The starting design is a 92-residue, three-helix minibinder set against an archaeal ArnR1-like winged helix-turn-helix domain-containing protein.

Target: MKRRPNVLIMMELLELVIREPRGPTRLAQAANLNYQRCDEFIRMLSERGLIARDVREGHETYAATPKGVSLFMRWAEIFEELHLS

Starting binder: MSEEERELERFRKNSEPFEDILAKAKDKLAEKFPDVIKKIKKLPGRGAWIKILKYMIEVLKRRLEKAGGSEELKEILEILIEMAEEALEEMS

Structure prediction before any mutation:
Amino acid sequence: MKRRPNVLIMMELLELVIREPRGPTRLAQAANLNYQRCDEFIRMLSERGLIARDVREGHETYAATPKGVSLFMRWAEIFEELHLS
Amino acid sequence: MSEEERELERFRKNSEPFEDILAKAKDKLAEKFPDVIKKIKKLPGRGAWIKILKYMIEVLKRRLEKAGGSEELKEILEILIEMAEEALEEMS
């Protein structure tokens, strides 16, 4: 079974919250991850300051921080340079 | 208030410049990432990912050496290197 490296999965999660702030359930669904695994990646991204939790009216969402956006764009530039085609 | 909550609060207070950054990121995502993803015909195997990650780490380290005086850029590159190295170890 071919497996994506963790950094790729975390960058996909970061991309999702850059496009739209999301609650943890919707984020796991969009990334096709089980909730426990998605929570682990959310923690890793949060600990690095790349995403932030926002709670409004009892609703939990995650959004990219400015650092997260900048880091993702650097990833995207390098990923594009690899010419994976 | 946690550090993450302070960063989100600063974003809200300075939303116009940050929203410009987000809009540019979204435009680049629509332009670049669908093309990159579509160009990957088959998901690389474990061995191919190891080679890709090693190359990415090499590129990131060269960029870190050339970052000059930008502490923000250096921190971003260091985080990316750490994440790629962790992924490389996990795949090895």
């Amino acid at each position: 079974m071919k497996r994506r490296p963790n950094v790729l999965i975390m960058m996909e999660l970061l991309e999702l919250v850059i496009r739209e702030p999301r609650g943890p359930t919707r984020l796991a669904q969009a990334a096709n991850l089980n909730y426990q695994r998605c929570d682990e990646f959310i923690r890793m991204l949060s600990e690095r300051g790349l995403i932030a939790r926002d709670v409004r009216e009892g609703h939990e969402t995650y959004a990219a921080t400015p650092k997260g956006v900048s880091l993702f764009m650097r990833w995207a530039e390098i990923f594009e340079e690899l010419h994976l085609s | 208030m946690s550090e993450e909550e302070r960063e989100l609060e600063r974003f809200r207070k300075n939303s116009e410049p940050f929203e410009d950054i987000l809009a540019k990121a979204k435009d680049k995502l629509a332009e670049k990432f669908p093309d990159v993803i579509k160009k990957i015909k088959k998901l690389p195997g474990r061995g191919a990912w190891i080679k890709i990650l090693k190359y990415m780490i090499e590129v990131l380290k060269r960029r870190l050496e050339k970052a000059g005086g930008s502490e923000e850029l250096k921190e971003i590159l260091e985080i990316l290197i750490e994440m790629a190295e962790e992924a490389l170890e996990e795949m090895s």

The binder's first helix runs past target Pro66, Val69 and Met73. Its second covers target Trp75, Ile78 and Leu82, while its third meets target Val7, Met10 and Leu71 and forms salt bridges with Arg48 and Lys67. All structures and binding changes here come from computation, not experiment.

Each mutant is built on and compared with the reference, the best design so far. Mutations always belong to the binder, and the partners they contact belong to the target.

What do p.Glu7Tyr and p.Phe33Tyr do to the strength of the complex?

Result: Nothing notable is predicted. Position 7 makes no steady contact either way. Tyr33 keeps the phenylalanine's contact with target Ala76 and adds Met73 and Glu77, without evident benefit. The reference stays.

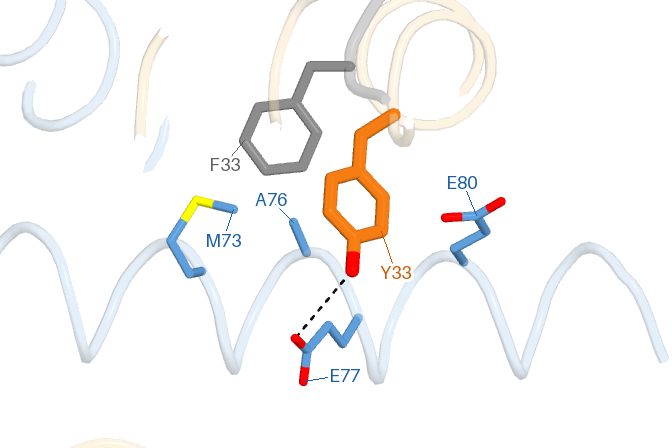
p.Phe33Tyr by target Met73, Ala76 and Glu77, with the old side chain gray, the new one orange and target residues blue. Only one of the repeated predictions is pictured each time, with dashes for its possible hydrogen bonds; the text counts only contacts that most of the models share.

Would the binder bind better or worse after p.Leu29Glu, p.Ile40Met and p.Glu86Asp?

Result: Far better, by prediction, and all three are carried forward. The pose shifts. Ile40 touched only target Phe79, whereas the longer, flexible Met40 reaches Leu8, Met11, Trp75 and Phe79. Binder Val36 gains target Phe72 and Ala76, and binder Ile37 gains Met11. Meanwhile, Glu29 gives up the leucine's packing on Glu15, Arg19 and Phe72, and the shorter Asp86 loses the salt bridge to Arg48. Fuller hydrophobic packing plausibly outweighs these losses, though no mutation is tested alone.

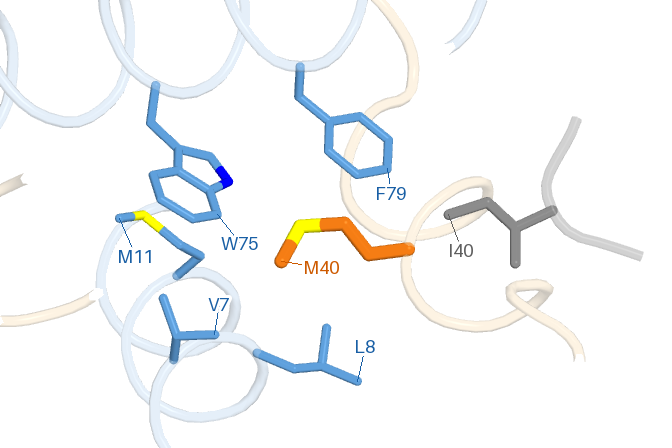
p.Ile40Met among target Leu8, Met11, Trp75 and Phe79.

True or false: p.Val36Ile, p.Lys41Gly and p.Leu73Met would favor binding.

Result: False; they are predicted to disfavor it, and are dropped. Lys41 packed on target Leu8 and formed a salt bridge with Glu12, but glycine, with no side chain, only grazes Leu8. Ile36 loses Phe72, while Met73 of the binder keeps its contact with target Arg74. Either loss could matter.

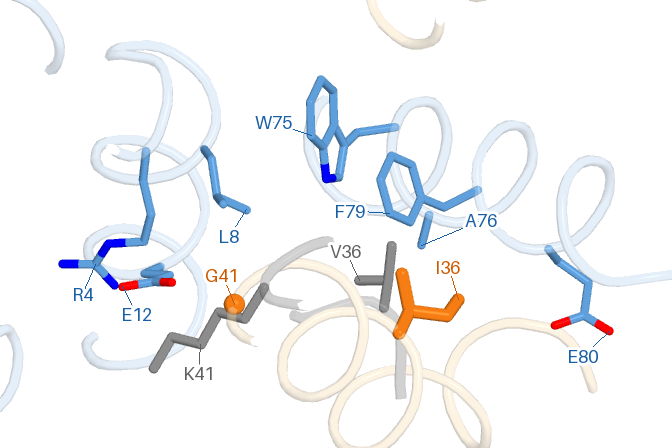
p.Val36Ile and p.Lys41Gly near target Leu8, Glu12, Ala76 and Phe79.

Do p.Ile21Val, p.Ala25Ser and p.Glu90Lys give better affinity than the reference has?

Result: No, predicted affinity is about equal. Positions 21 and 25 lose their contacts with target Val69, and Ser25 only brushes Ile18. Lys90 loses the glutamate's hydrogen bond to the Asn6 backbone. These contacts appear dispensable, and the reference stands.

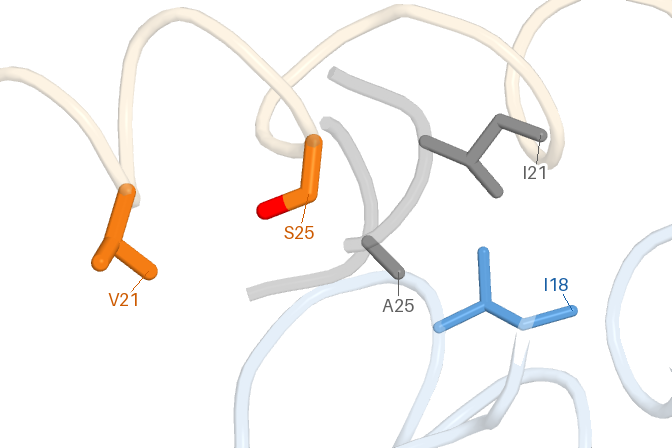
p.Ala25Ser and p.Ile21Val with target Ile18.

Good or bad for binding: p.Glu31Phe, p.Lys41Leu and p.Leu43Ala?

Result: Bad, in the model, so none is kept. Position 31 contacts nothing steadily, before or after. Leu41 cannot form the salt bridge with target Glu12, the small Ala43 no longer reaches Phe79, and the pose shifts. Both mutants that replace Lys41 thus lose ground, although other mutations accompany it each time.

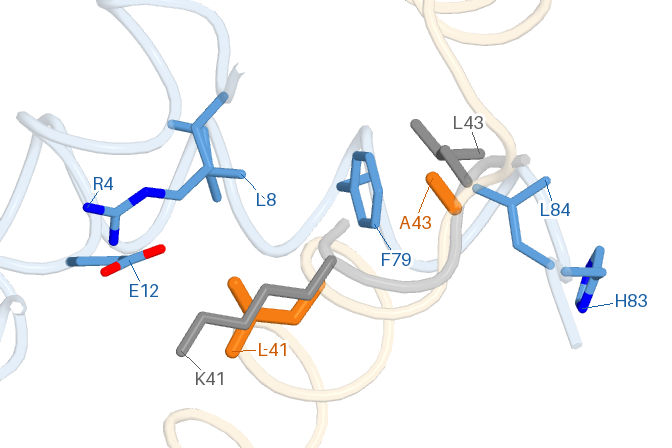
p.Lys41Leu and p.Leu43Ala near target Leu8, Glu12 and Phe79.

What is the net effect on binding of p.Ile21Pro and p.Leu22Ile?

Result: No net effect is predicted, and the reference holds. Ile21 hardly touched target Val69, and neither new residue makes steady contact. Proline usually disrupts helices, but shows no cost here.

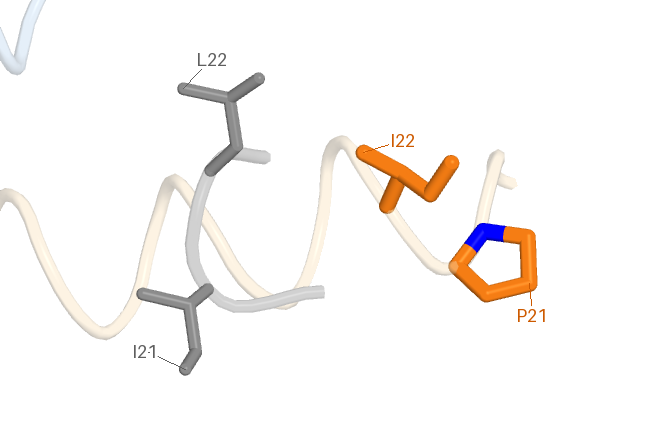
p.Leu22Ile and p.Ile21Pro, with no target residue near enough to draw.

What do p.Arg10Phe, p.Glu31Phe and p.Met91Leu do to the strength of the complex?

Result: Its computed strength hardly changes, leaving the reference in place. Position 10 stays clear of the target, Phe31 picks up target Met73, and Leu91 rests on Pro5 as methionine did. Extra hydrophobic surface at the margin seems to buy little.

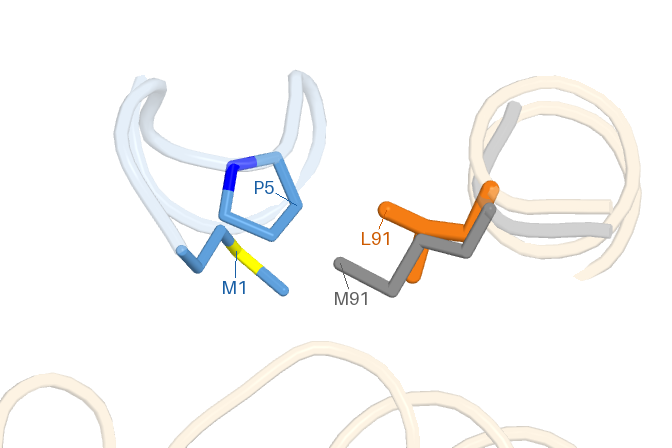
p.Met91Leu beside target Met1 and Pro5.

Would the binder bind better or worse after p.Phe18Tyr and p.Arg63Glu?

Result: Neither; it is expected to bind similarly, and the reference stays. Tyr18 extends the ring's contact from target Pro66 to Ala64 and Thr65. Arg63 paired with Glu77 and Glu81 and packed on Ile78, whereas Glu63 pairs with Arg74. Because this target helix offers both charges, a new salt bridge may compensate for the reversal.

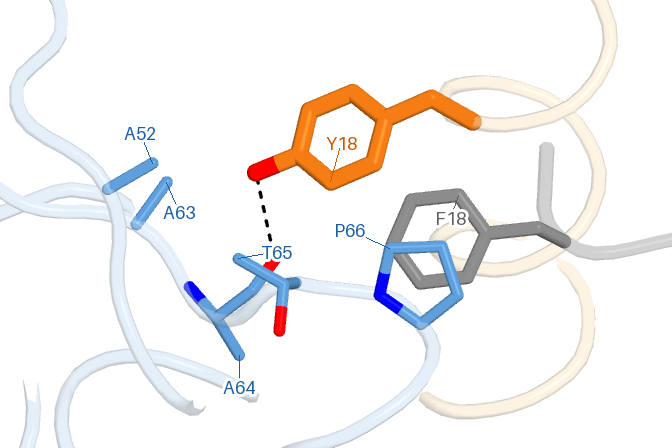
p.Phe18Tyr by target Ala64, Thr65 and Pro66.

True or false: p.Ile37Thr and p.Lys39Leu would favor binding.

Result: False; a large loss is predicted, and both are discarded. Ile37 packed on target Met11, Glu12 and Glu15, but the smaller, polar threonine hydrogen-bonds to Glu15 instead. Leu39 loses the lysine's salt bridge to Glu80 and its contact with His83. The pose shifts, and binder Met40 loses Trp75. The hydrogen bonds apparently cannot make up for the lost packing and charge pairing.

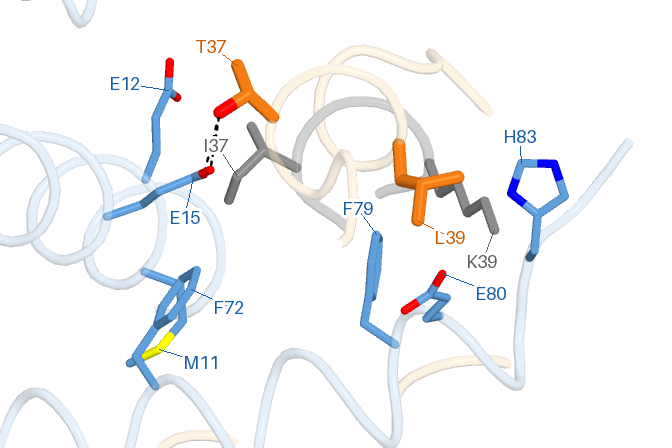
p.Ile37Thr and p.Lys39Leu near target Met11, Glu15, Glu80 and His83.

Do p.Ile21Ser, p.Val36Asn and p.Met56Phe give better affinity than the reference has?

Result: No, predicted affinity is far poorer, so the reference remains. Val36 sat on target Phe72, Ala76 and Phe79, while polar Asn36 merely grazes Glu80. Rigid Phe56 keeps Trp75 and Ile78 but trades Phe79 for Leu82. The pose shifts, costing binder Ile37 its packing. Ser21 loses only a faint contact at a position already shown to be tolerant, so suspicion falls on the other two.

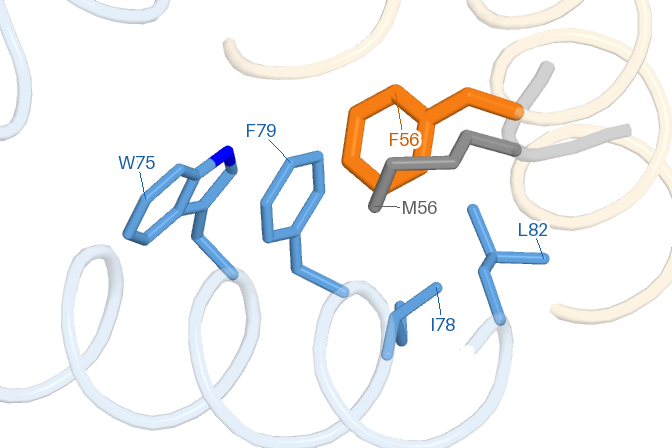
p.Met56Phe against target Trp75, Ile78, Phe79 and Leu82.

Good or bad for binding: p.Val36Ile and p.Met40Leu?

Result: Very bad, by prediction, and neither is kept. Ile36 retains only target Ala76. The shorter, branched Leu40 holds Leu8 and Phe79 but loses Met11 and Trp75, and the pose shifts. Both swaps preserve hydrophobicity, which suggests that shape matters here too.

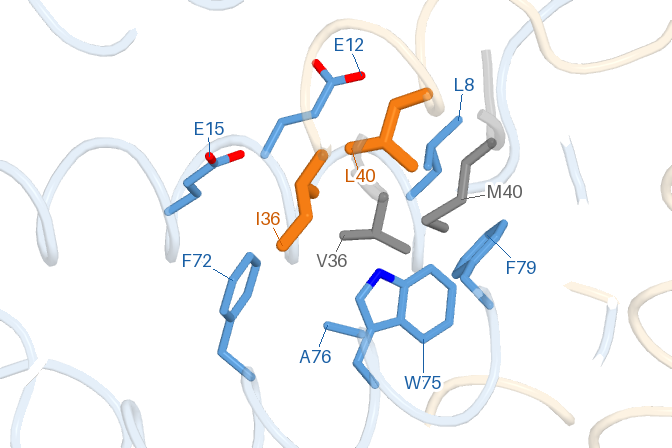
p.Met40Leu and p.Val36Ile near target Leu8, Trp75, Ala76 and Phe79.

What is the net effect on binding of p.Glu82Trp and p.Glu90Gln?

Result: A net gain is predicted, and this mutant becomes the reference. Glu82 formed a salt bridge with target Arg48; tryptophan packs on that arginine and also on Met10 and Met44. Gln90 keeps the hydrogen bond to the Asn6 backbone, adds one to the Arg4 backbone and packs on Pro5. Binder Asp86 also gains a hydrogen bond to Asn6. The broad indole ring and the amide, which can both donate and accept hydrogen bonds, may each contribute.

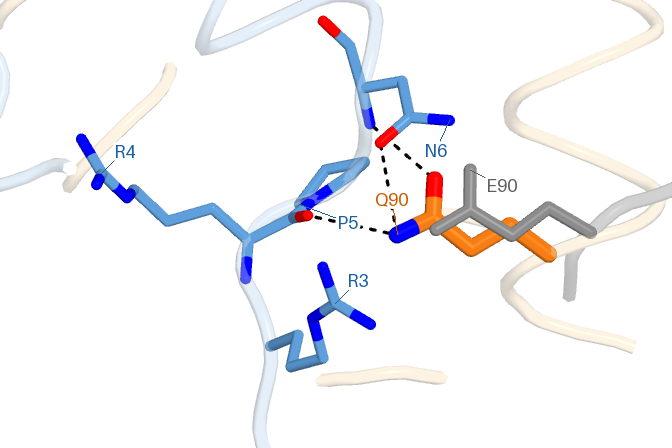
p.Glu90Gln alongside target Arg4, Pro5 and Asn6.

What do p.Ala30Gly and p.Ala87Ser do to the strength of the complex?

Result: Nothing notable in the model, and the reference stands. Position 30 has no steady partner. Ser87 keeps alanine's packing on target Val7 and adds hydrogen bonds to the Asn6 and Val7 backbone, perhaps only repaying the cost of removing water from its hydroxyl.

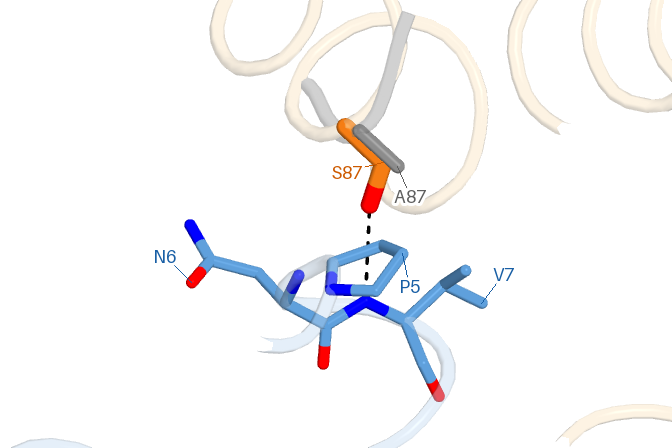
p.Ala87Ser beside target Asn6 and Val7.

Would the binder bind better or worse after p.Glu9Leu and p.Glu29Ile?

Result: Neither, according to the prediction, so neither is adopted. Position 9 remains out of contact. Unlike the glutamate, Ile29 packs on target Ile18, Phe72 and Met73, but binder Phe33 moves from Ile18 and Phe72 to Ala76 and Glu77. One residue seems simply to take over another's job.

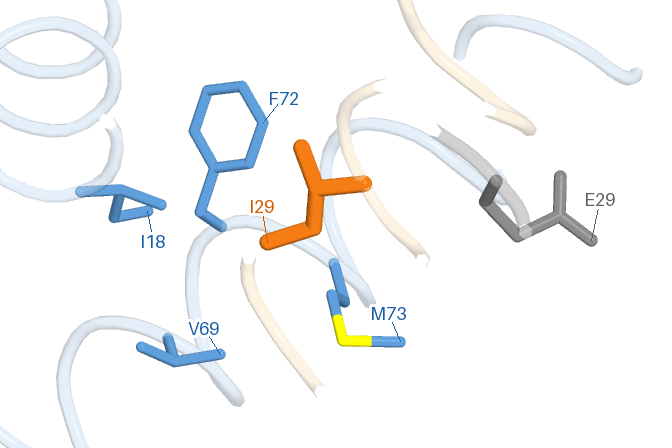
p.Glu29Ile by target Ile18, Phe72 and Met73.

True or false: p.Val36Ile and p.Ile37Phe would favor binding.

Result: False; they are predicted to disfavor it strongly, and are dropped. Ile36 again loses target Phe72. Phe37 keeps Met11, Glu12 and Phe72 but exchanges Glu15 for Leu8, which binder Lys41 loses. Two enlarged neighbors may crowd the site. Every mutant containing Ile36 has fared worse, though none isolates it.

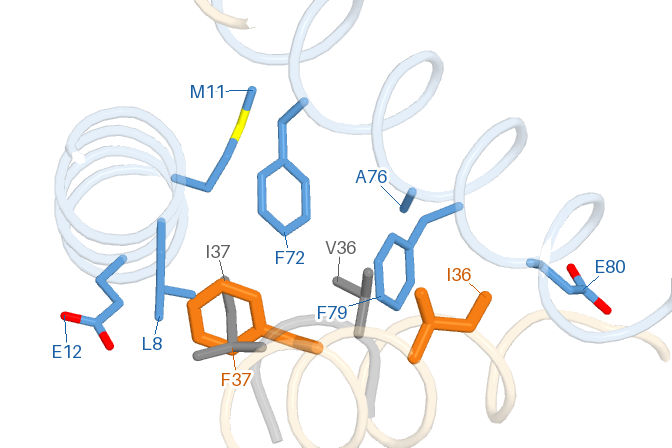
p.Ile37Phe and p.Val36Ile near target Leu8, Met11, Phe72 and Phe79.

Do p.Glu5Gln and p.Phe33Met give better affinity than the reference has?

Result: No, computed affinity is about equal, and the reference holds. Position 5 stays out of contact. Met33 keeps the phenylalanine's partners, target Ile18 and Phe72, and adds Glu15, Arg19 and Met73. The contacts do not explain why nothing is gained.

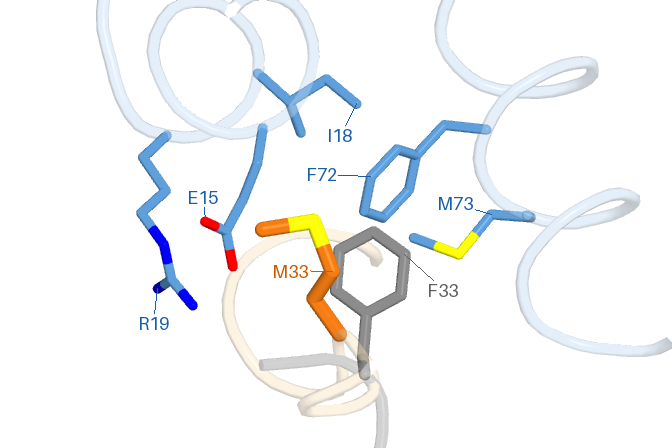
p.Phe33Met among target Glu15, Ile18, Arg19, Phe72 and Met73.

Good or bad for binding: p.Phe33Met, p.Ile37Met and p.Pro44Lys?

Result: Neither, in the model; the reference stays. Here Met33 leaves target Ile18 and Phe72 and touches only Met73. Met37 preserves all of isoleucine's contacts, and loop position 44 has no steady partner. A flexible hydrophobic chain seems to fit at 37.

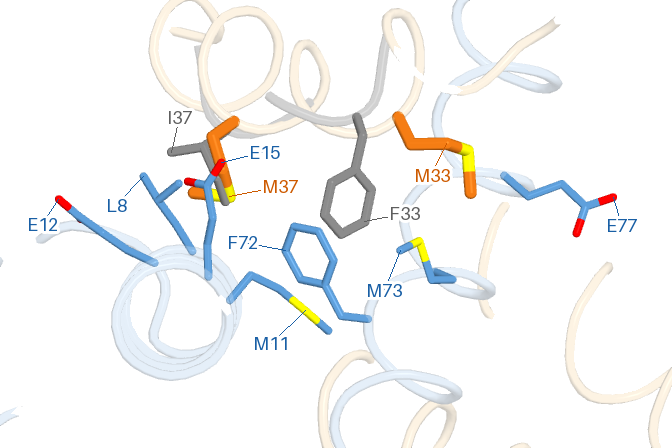
p.Ile37Met and p.Phe33Met near target Met11, Glu15, Phe72 and Met73.

What is the net effect on binding of p.Ile37Met and p.Leu43Ile?

Result: None is predicted, and the reference is unchanged. Met37 loses target Phe72 but holds Met11, Glu12 and Glu15, while Ile43 packs on Phe79 as leucine did. Enough packing apparently survives.

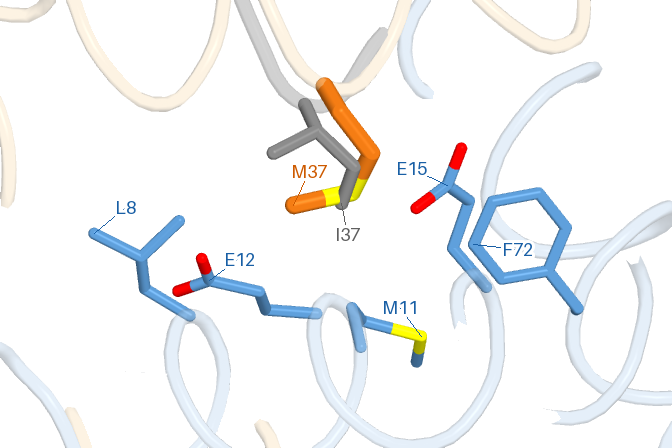
p.Ile37Met by target Met11, Glu12, Glu15 and Phe72.

The best design overall carries p.Leu29Glu, p.Ile40Met, p.Glu82Trp, p.Glu86Asp and p.Glu90Gln. It is predicted, with a confidently modelled interface, to bind far better than the starting design.

Final binder: MSEEERELERFRKNSEPFEDILAKAKDKEAEKFPDVIKKMKKLPGRGAWIKILKYMIEVLKRRLEKAGGSEELKEILEILIWMAEDALEQMS

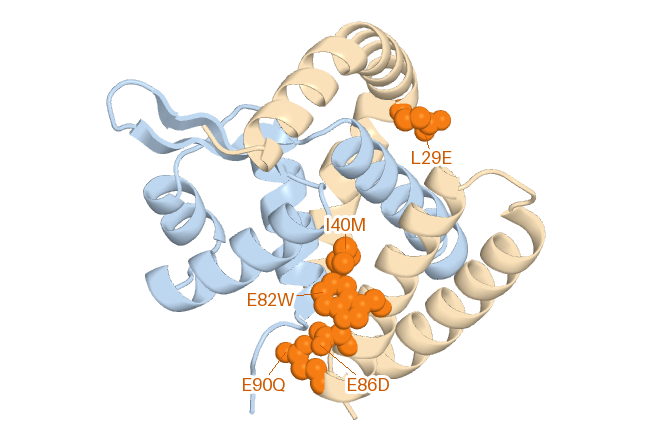
The final complex, with the target pale blue, the binder pale orange and side chains that differ from the start as orange spheres.

The predictions favor a closely fitted hydrophobic center on target Leu8, Met11, Phe72, Trp75 and Phe79. On the binder, that means compact valine at 36, isoleucine or methionine at 37, flexible methionine at 40 and 56, and leucine or isoleucine at 43. They also favor flanking lysines at 39 and 41, paired with target Glu80 and Glu12. On the third helix, they favor tryptophan at 82 over target Met10, Met44 and Arg48, together with glutamine at 90 against the target's N-terminal backbone.

Because mutations came in groups, these preferences are inferences. The predictions argue against polar or bulkier residues at binder 36, threonine or phenylalanine at 37, leucine at 40, and removing either lysine. The changes tried at peripheral binder positions such as 18, 25 and 33 offer no computed gain, even when they add contacts.